# Designing a minibinder against Thioalkalivibrio HscB

The target is the co-chaperone protein HscB homolog from Thioalkalivibrio, possibly a single domain of it. The site spans its N-terminus and neighboring helices, where hydrophobic and polar side chains mingle. Every structure and binding verdict here comes from computation, not experiment.

Target sequence: MNDPFEQFDLPVAFEVDRQQLDERFRRLQAELHPDRFVRQGDQARRMAAAVAADVNEAYAILGDDYRRALHLLERTGVAFDPERDTSQNIEFIEAQIEWRERMEEAAAARDGAALEAAGEELEQARAEARAKVADALKDPAAPAPEAKDRVLELRFFDRLLDELKRTRQNLARG

Starting binder, 64 residues: MEDDEEFLEETAEFFDEHIGDDDEEALAPLLLLARVMRRVYPGPDIDAFVDEFAREFEERRRRR

Co-folded model of the target and the binder:
């Protein structure tokens, strides 16, 4: 399967023109829509669906800051196990502990206002982590030595924001 | 790439079966599909059948 950047004819870079990506994705999906292949039969529709699924995956990679950054690192041959690797940045490891303690305390207290305030601060922390990824990958052919750690730090914030969202939804239910 | 190789082989057989059709309206969506497939699955084999299919399609259009 071709590189996601080449599938959409986009420059290989961490910063992506989202409007171009969305427009090129919509065009490819329209060309692959099963309604276009009714006269050509089930095999043509299955082929179009298989291609569409691969295009969807490439779009999902480029549309997500973490997945796009991970892909850029993988292009350079960096050994990366996203299921096992964590950032080696000791200051970040300490920050992780503090963030998790804050979330757990607010959730245990069922404090919706504290969770909302934490969410706003967490979004800001994620924006800062994203900026560090962008800097470390400003030359995607030659990532900075710390690039792997910055990408893993961004992943942490993405995961913590997802956890926070689920916690807030659960409190709203009851 | 072995799963891609089987998919491309099935694809090549499918397009070979349809390149002989004279119905331009039936062939046009297949040409578009072939061009998208080349973008997603690049390689000399897919390039070859896409180029052959596009050439045959254009020749039939000129004969009209």
């Amino acid at each position: 399967m071709n590189d996601p950047f080449e599938q959409f004819d986009l420059p290989v870079a961490f910063e992506v023109d989202r409007q171009q990506l969305d427009e090129r994705f919509r065009r490819l999906q329209a060309e692959l829509h099963p309604d276009r292949f009714v006269r050509q039969g089930d095999q043509a529709r299955r082929m179009a669906a298989a291609v569409a699924a691969d295009v969807n995956e490439a779009y999902a990679i480029l549309g997500d800051d973490y997945r796009r950054a991970l892909h850029l690192l993988e292009r350079t041959g960096v050994a990366f196990d996203p299921e096992r690797d964590t950032s080696q940045n000791i200051e970040f490891i300490e920050a992780q502990i503090e963030w998790r303690e804050r979330m757990e305390e607010a959730a245990a207290a069922r404090d919706g206002a504290a969770l909302e305030a934490a969410g706003e601060e967490l979004e800001q922390a994620r924006a800062e982590a994203r900026a560090k990824v962008a800097d470390a990958l400003k030359d995607p052919a030659a990532p900075a030595p710390e690039a792997k750690d910055r990408v893993l730090e961004l992943r942490f914030f993405d995961r913590l924001l997802d956890e926070l969202k689920r916690t807030r939804q659960n409190l709203a239910r009851g | 790439m072995e799963d891609d190789e089987e998919f491309l082989e099935e694809t090549a057989e499918f397009f070979d079966e349809h390149i002989g059709d004279d119905d331009e309206e039936a062939l046009a969506p297949l040409l578009l599909l072939a061009r998208v497939m080349r973008r997603v699955y690049p390689g000399p084999d897919i390039d070859a059948f896409v180029d052959e299919f596009a050439r045959e399609f254009e020749e039939r259009r000129r004969r009209r």

Each mutant is compared with the parent, the best design so far. Residues belong to the binder unless marked as the target's.

## The main helices and the loop after helix 2

Do p.Leu27Ala and p.Pro42Gly undermine the parent's predicted binding?

Result: No, they build on it, and both are carried forward. Position 27, in helix 2, has no steady target contact in either form. In the loop, Gly42 largely gives up proline's packing on target Asn2, but Arg38 and Tyr41 gain backbone hydrogen bonds to that residue, and Tyr41 now rests on target Met1. Glycine's flexibility may let the helix end settle, though neither mutation is tested alone.

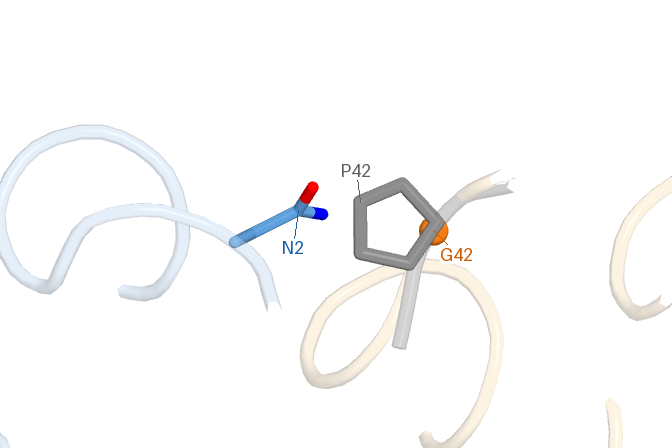
Position 42 in p.Pro42Gly beside target Asn2, with the old side chain gray, the new residue orange and the target blue. Throughout, dashed lines are the polar contacts of just the one model drawn; the text counts only contacts that most of the models share.

Say we engineer in p.Phe14Tyr and p.Pro29Ala. Gain, loss or no real change in predicted binding?

Result: No real change, so the parent stays. In helix 1, Tyr14 keeps phenylalanine's packing on target Gln43, Ala44 and Met47 and adds a hydrogen bond to the backbone of target Gln40. In helix 2, Ala29 still touches target Phe37 but loses target Gln40, which Ala26 now packs against.

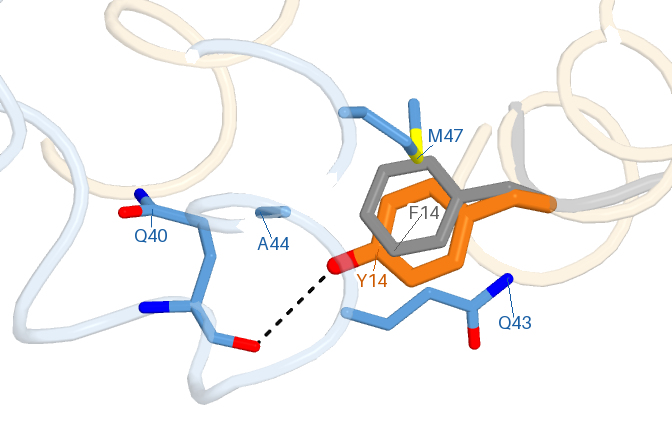
The p.Phe14Tyr mutation with target Gln40, Gln43, Ala44 and Met47.

Would swapping the parent for the p.Ile19Leu and p.Val36Ile mutant improve modelled binding?

Result: No, it is a lateral move. Loop position 19 makes no steady contact either way. In helix 2, Ile36 lies against target Leu28, Glu31 and Leu32 just as valine does, so this patch seems to accommodate an extra carbon without rewarding it.

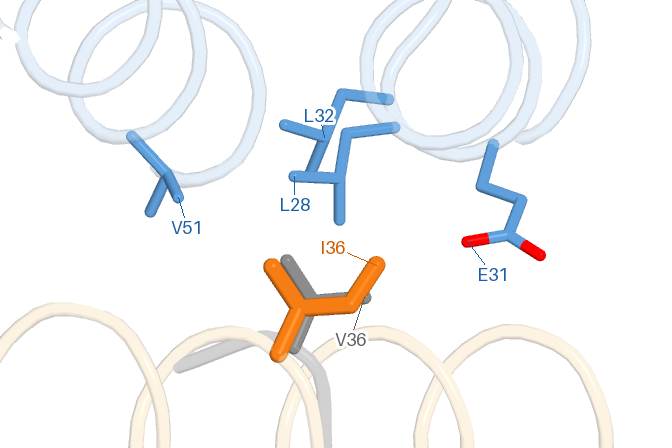
The p.Val36Ile mutation with target Leu28, Glu31, Leu32 and Val51.

## The two ends of helix 2

Would p.Phe14Tyr with p.Arg39Met hurt how the binder sticks?

Result: Yes, it is predicted to hurt. Tyr14 repeats its earlier contacts. Met39 retains the backbone hydrogen bond to target Asn2 but packs on target Leu28 instead of Gln7, and Tyr41 loses its backbone bond to target Asn2. Since tyrosine was tolerated before, suspicion falls on replacing arginine, whose long, polar side chain may suit this edge.

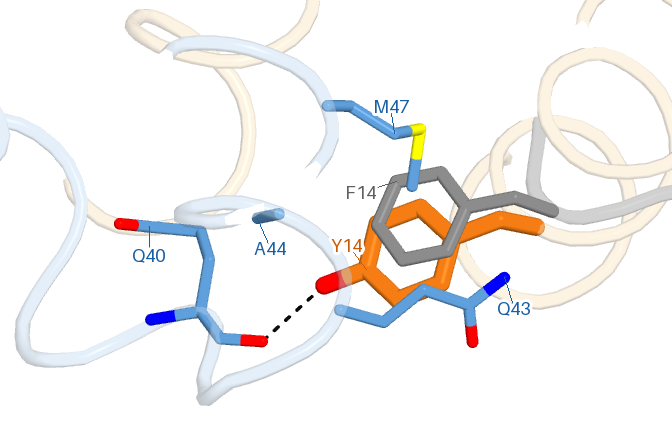
The p.Phe14Tyr mutation beside target Gln40, Gln43, Ala44 and Met47.

Is it true that p.Pro29Gln and p.Tyr41Met leave predicted binding unaffected?

Result: No, it drops. Gln29 trades packing on target Phe37 and Gln40 for a hydrogen bond to target Arg36. Tyr41 covers target Met1, Val51 and Asp54 and hydrogen-bonds to target Asn2 and Asp54, whereas Met41 only grazes them. Losing both ring and hydroxyl is the likelier cost.

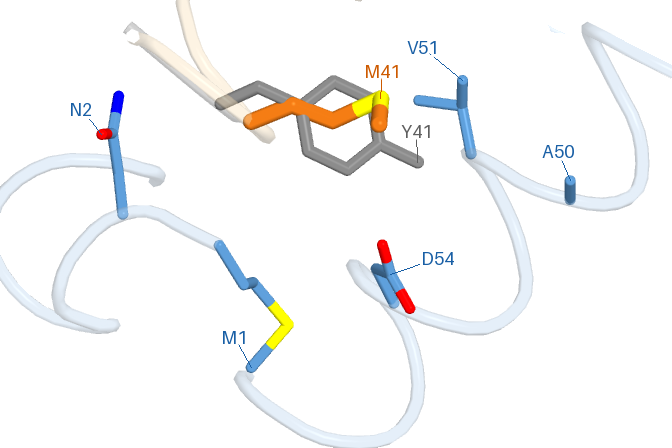
The p.Tyr41Met mutation with target Met1, Asn2, Ala50, Val51 and Asp54.

Do p.Pro29Leu and p.Leu32Thr weaken the parent's modelled hold?

Result: No, they strengthen it, and this mutant becomes the parent. Leu29 packs on target Arg36 and Phe37 rather than Phe37 and Gln40, while Thr32 keeps leucine's contact with target Glu31. Met37 gains target Met47, although Glu25 loses its salt bridge to target Arg39 and Ala26 its hydrogen bond to target Gln40. Removing proline may relax the helix, and threonine may suit a charged neighbor, but the credit cannot be divided.

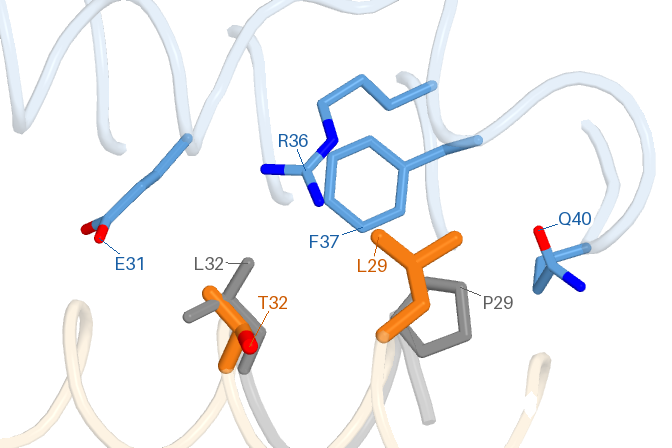
The p.Pro29Leu and p.Leu32Thr mutations with target Glu31, Arg36, Phe37 and Gln40.

Say we introduce p.Phe14Trp and p.Arg39Trp. Does computed binding rise, fall or hold?

Result: It falls sharply. Trp14 keeps the old packing and hydrogen-bonds to target Gln43, but Phe15 and Met37 lose target Met47. Like methionine before it, Trp39 turns to target Leu28, giving up target Gln7 and a hydrogen bond to the backbone of target Glu6. The Tyr41 backbone bond goes too. Either bulky ring could be unsettling its neighbors.

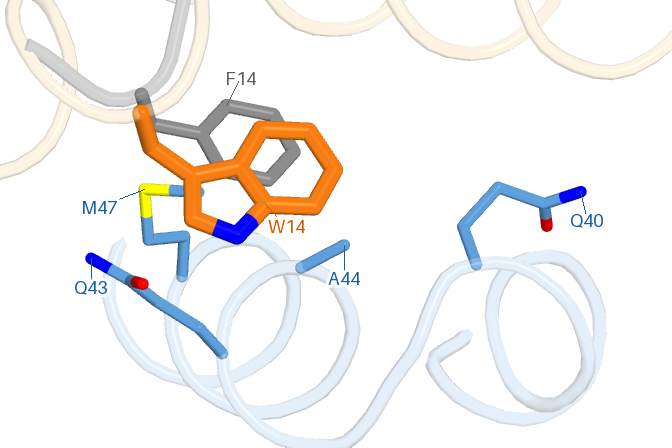
The p.Phe14Trp mutation with target Gln40, Gln43, Ala44 and Met47.

## Around target Gln40 and the N-terminus

Would trading the parent for the p.Leu30Phe and p.Ala54Arg mutant improve predicted binding?

Result: No, it is a large setback. Leu30, in helix 2, rests on target Gln40, but Phe30 finds no steady contact, and Tyr41 again loses its backbone bond. Position 54, in helix 3, stays off the target, so any effect there is presumably indirect.

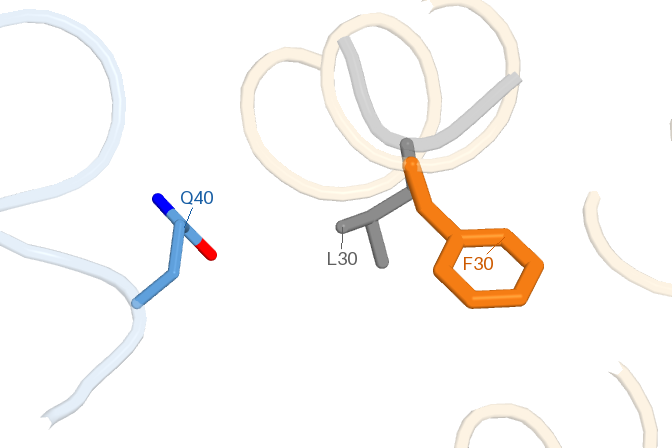
The p.Leu30Phe mutation with target Gln40.

Would p.Phe7Leu with p.Gly43Asp hurt binding?

Result: Yes, it is predicted to hurt badly. In helix 1, Leu7 keeps phenylalanine's contact with target Ala50 and adds target Met47. Loop position 43 has no steady contact in either form. However, Arg38 loses its bond to target Asn2, and Asp4 comes close to the like-charged target Asp54. The smaller side chain at 7 or a stiffer loop could each shift the fit.

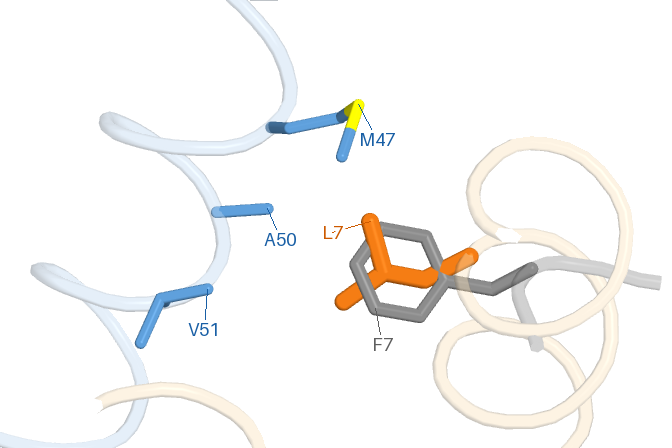
The p.Phe7Leu mutation with target Met47, Ala50 and Val51.

Is predicted binding indifferent to p.Leu29Glu and p.Leu30Phe?

Result: No, it drops steeply. Glu29 preserves leucine's packing and adds a salt bridge to target Arg36, while Phe30 this time stays on target Gln40. Asp23 and Glu25 also pair with target Arg39. These contacts do not explain the loss, though Phe30 now features in two much poorer mutants.

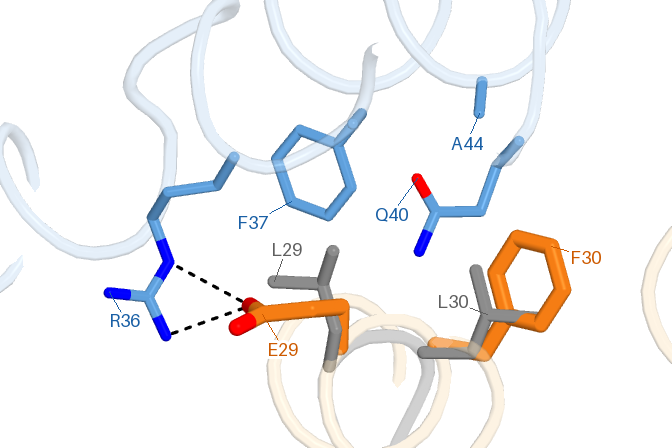
The p.Leu29Glu and p.Leu30Phe mutations with target Arg36, Phe37, Gln40 and Ala44.

Do p.Glu10Arg and p.Arg38Gln undermine what the parent is predicted to do well?

Result: Yes, severely. Position 10, in helix 1, only brushes target Gln43 with either charge. Gln38 lacks the backbone hydrogen bond that Arg38 makes to target Asn2, Tyr41 loses its own, and Leu30 leaves target Gln40. Either mutation may act by altering the binder's shape, and a regained salt bridge from Glu25 to target Arg39 does not compensate.

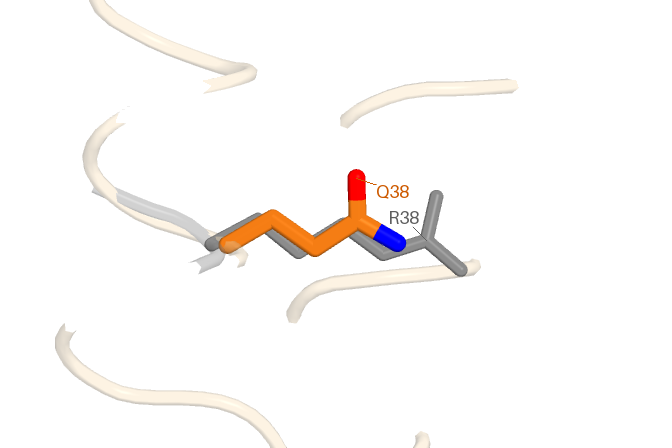
The p.Arg38Gln mutation, with no target residue near enough to draw.

Say we make p.Phe14Tyr and p.Leu33Ile. Gain, loss or no real change in the model?

Result: A large loss. Tyr14 packs as phenylalanine does, now without its extra hydrogen bond. In helix 2, Ile33 keeps target Phe37 but loses target Ala48, while Leu30, Met37 and Tyr41 each shed a contact. Isoleucine branches nearer the backbone than leucine and may fit this central spot poorly.

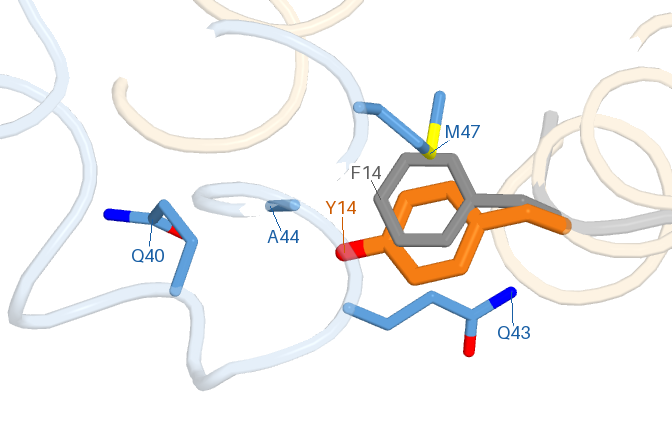
The p.Phe14Tyr mutation among target Gln40, Gln43, Ala44 and Met47.

## The Arg36 rim and the Met47 patch on the target

Would replacing the parent with the p.Glu10Ser and p.Leu29Glu mutant improve expected binding?

Result: No, it is about level. Ser10, like glutamate, hardly meets target Gln43. Glu29 again keeps the packing and forms a salt bridge with target Arg36, while Met37 loses target Met47. Glutamate's acceptance here points to Phe30 as the probable trouble in their earlier pairing.

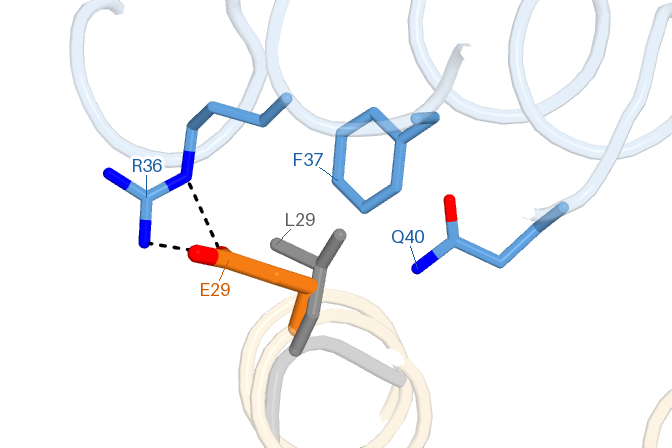
The p.Leu29Glu mutation with target Arg36, Phe37 and Gln40.

Would p.Phe15Tyr with p.Leu29Lys hurt the binder's grip?

Result: No, the prediction shows no real effect. In helix 1, Tyr15 still packs on target Met47. Lys29 exchanges leucine's packing for a hydrogen bond to the backbone of target Arg36. Position 29 apparently accepts either charge.

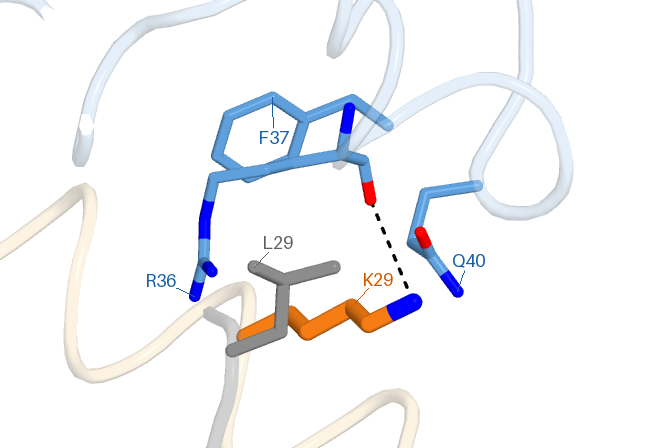
The p.Leu29Lys mutation with target Arg36, Phe37 and Gln40.

Is it true that p.Glu10Ala and p.Phe14Val leave computed binding unchanged?

Result: No, it drops a long way. Ala10 gives up only a glancing contact, but Val14 loses all the ring's packing on target Gln43, Ala44 and Met47. Phe15, Leu30 and Tyr41 lose contacts too. Valine is probably too short to reach this surface.

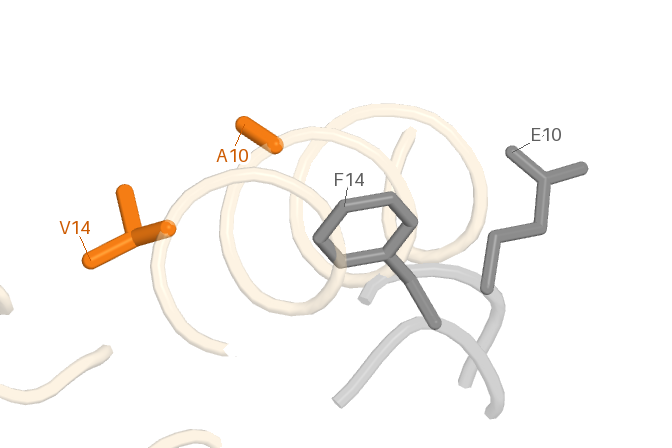
The p.Phe14Val and p.Glu10Ala mutations, with the old binder laid onto the new pose and no target residue near enough to draw.

Do p.Phe15Met and p.Val40Ile undermine the parent's predicted fit?

Result: Yes, greatly. Met15 loses the ring's contact with target Met47. At the end of helix 2, Ile40 keeps its backbone bond to target Asn2 and its packing on target Gln7, but moves from target Val51 to Val55. Leu30, Leu33 and Met37 each lose a contact, suggesting a wider shift that either mutation could cause.

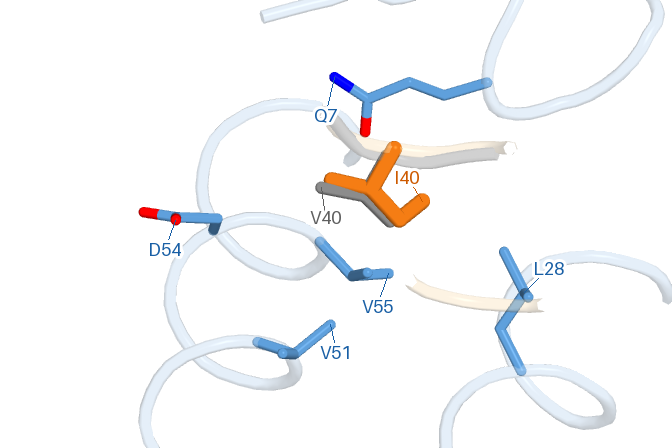
The p.Val40Ile mutation with target Gln7, Leu28, Val51, Asp54 and Val55.

## What this target wants

The best design carries p.Leu27Ala, p.Pro29Leu, p.Leu32Thr and p.Pro42Gly. It is predicted to bind far better than the start, with a confidently modelled interface.

Final sequence: MEDDEEFLEETAEFFDEHIGDDDEEAAALLLTLARVMRRVYGGPDIDAFVDEFAREFEERRRRR

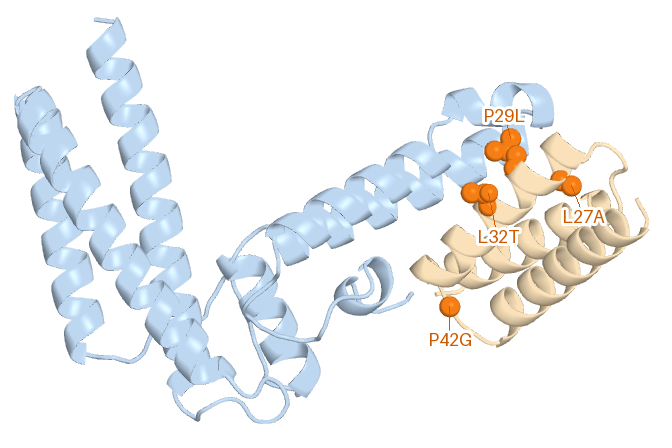
The final complex, with the target pale blue, the binder pale orange and side chains that differ from the start as orange spheres.

The predictions favor a hydrophobic center, with phenylalanine or tyrosine at 14 and 15 against target Met47 and Phe7 on target Ala50. On helix 2, they favor Leu30 on target Gln40, Leu33 on target Phe37 and Ala48, valine or isoleucine at 36, and Met37 over target Met47 and Val51.

They also favor Arg38, Arg39, Val40 and Tyr41 hydrogen-bonding through their backbones to target Asn2, with the tyrosine side chain reaching target Asp54 and glycine following at 42. Position 29 is permissive, and added salt bridges nearby bring no predicted gain.

Since mutations come in pairs, individual blame remains an inference. The predictions argue most clearly against a small residue at 14, phenylalanine at 30, isoleucine at 33, hydrophobic replacements for Arg39, and losing the rings at 15 and 41.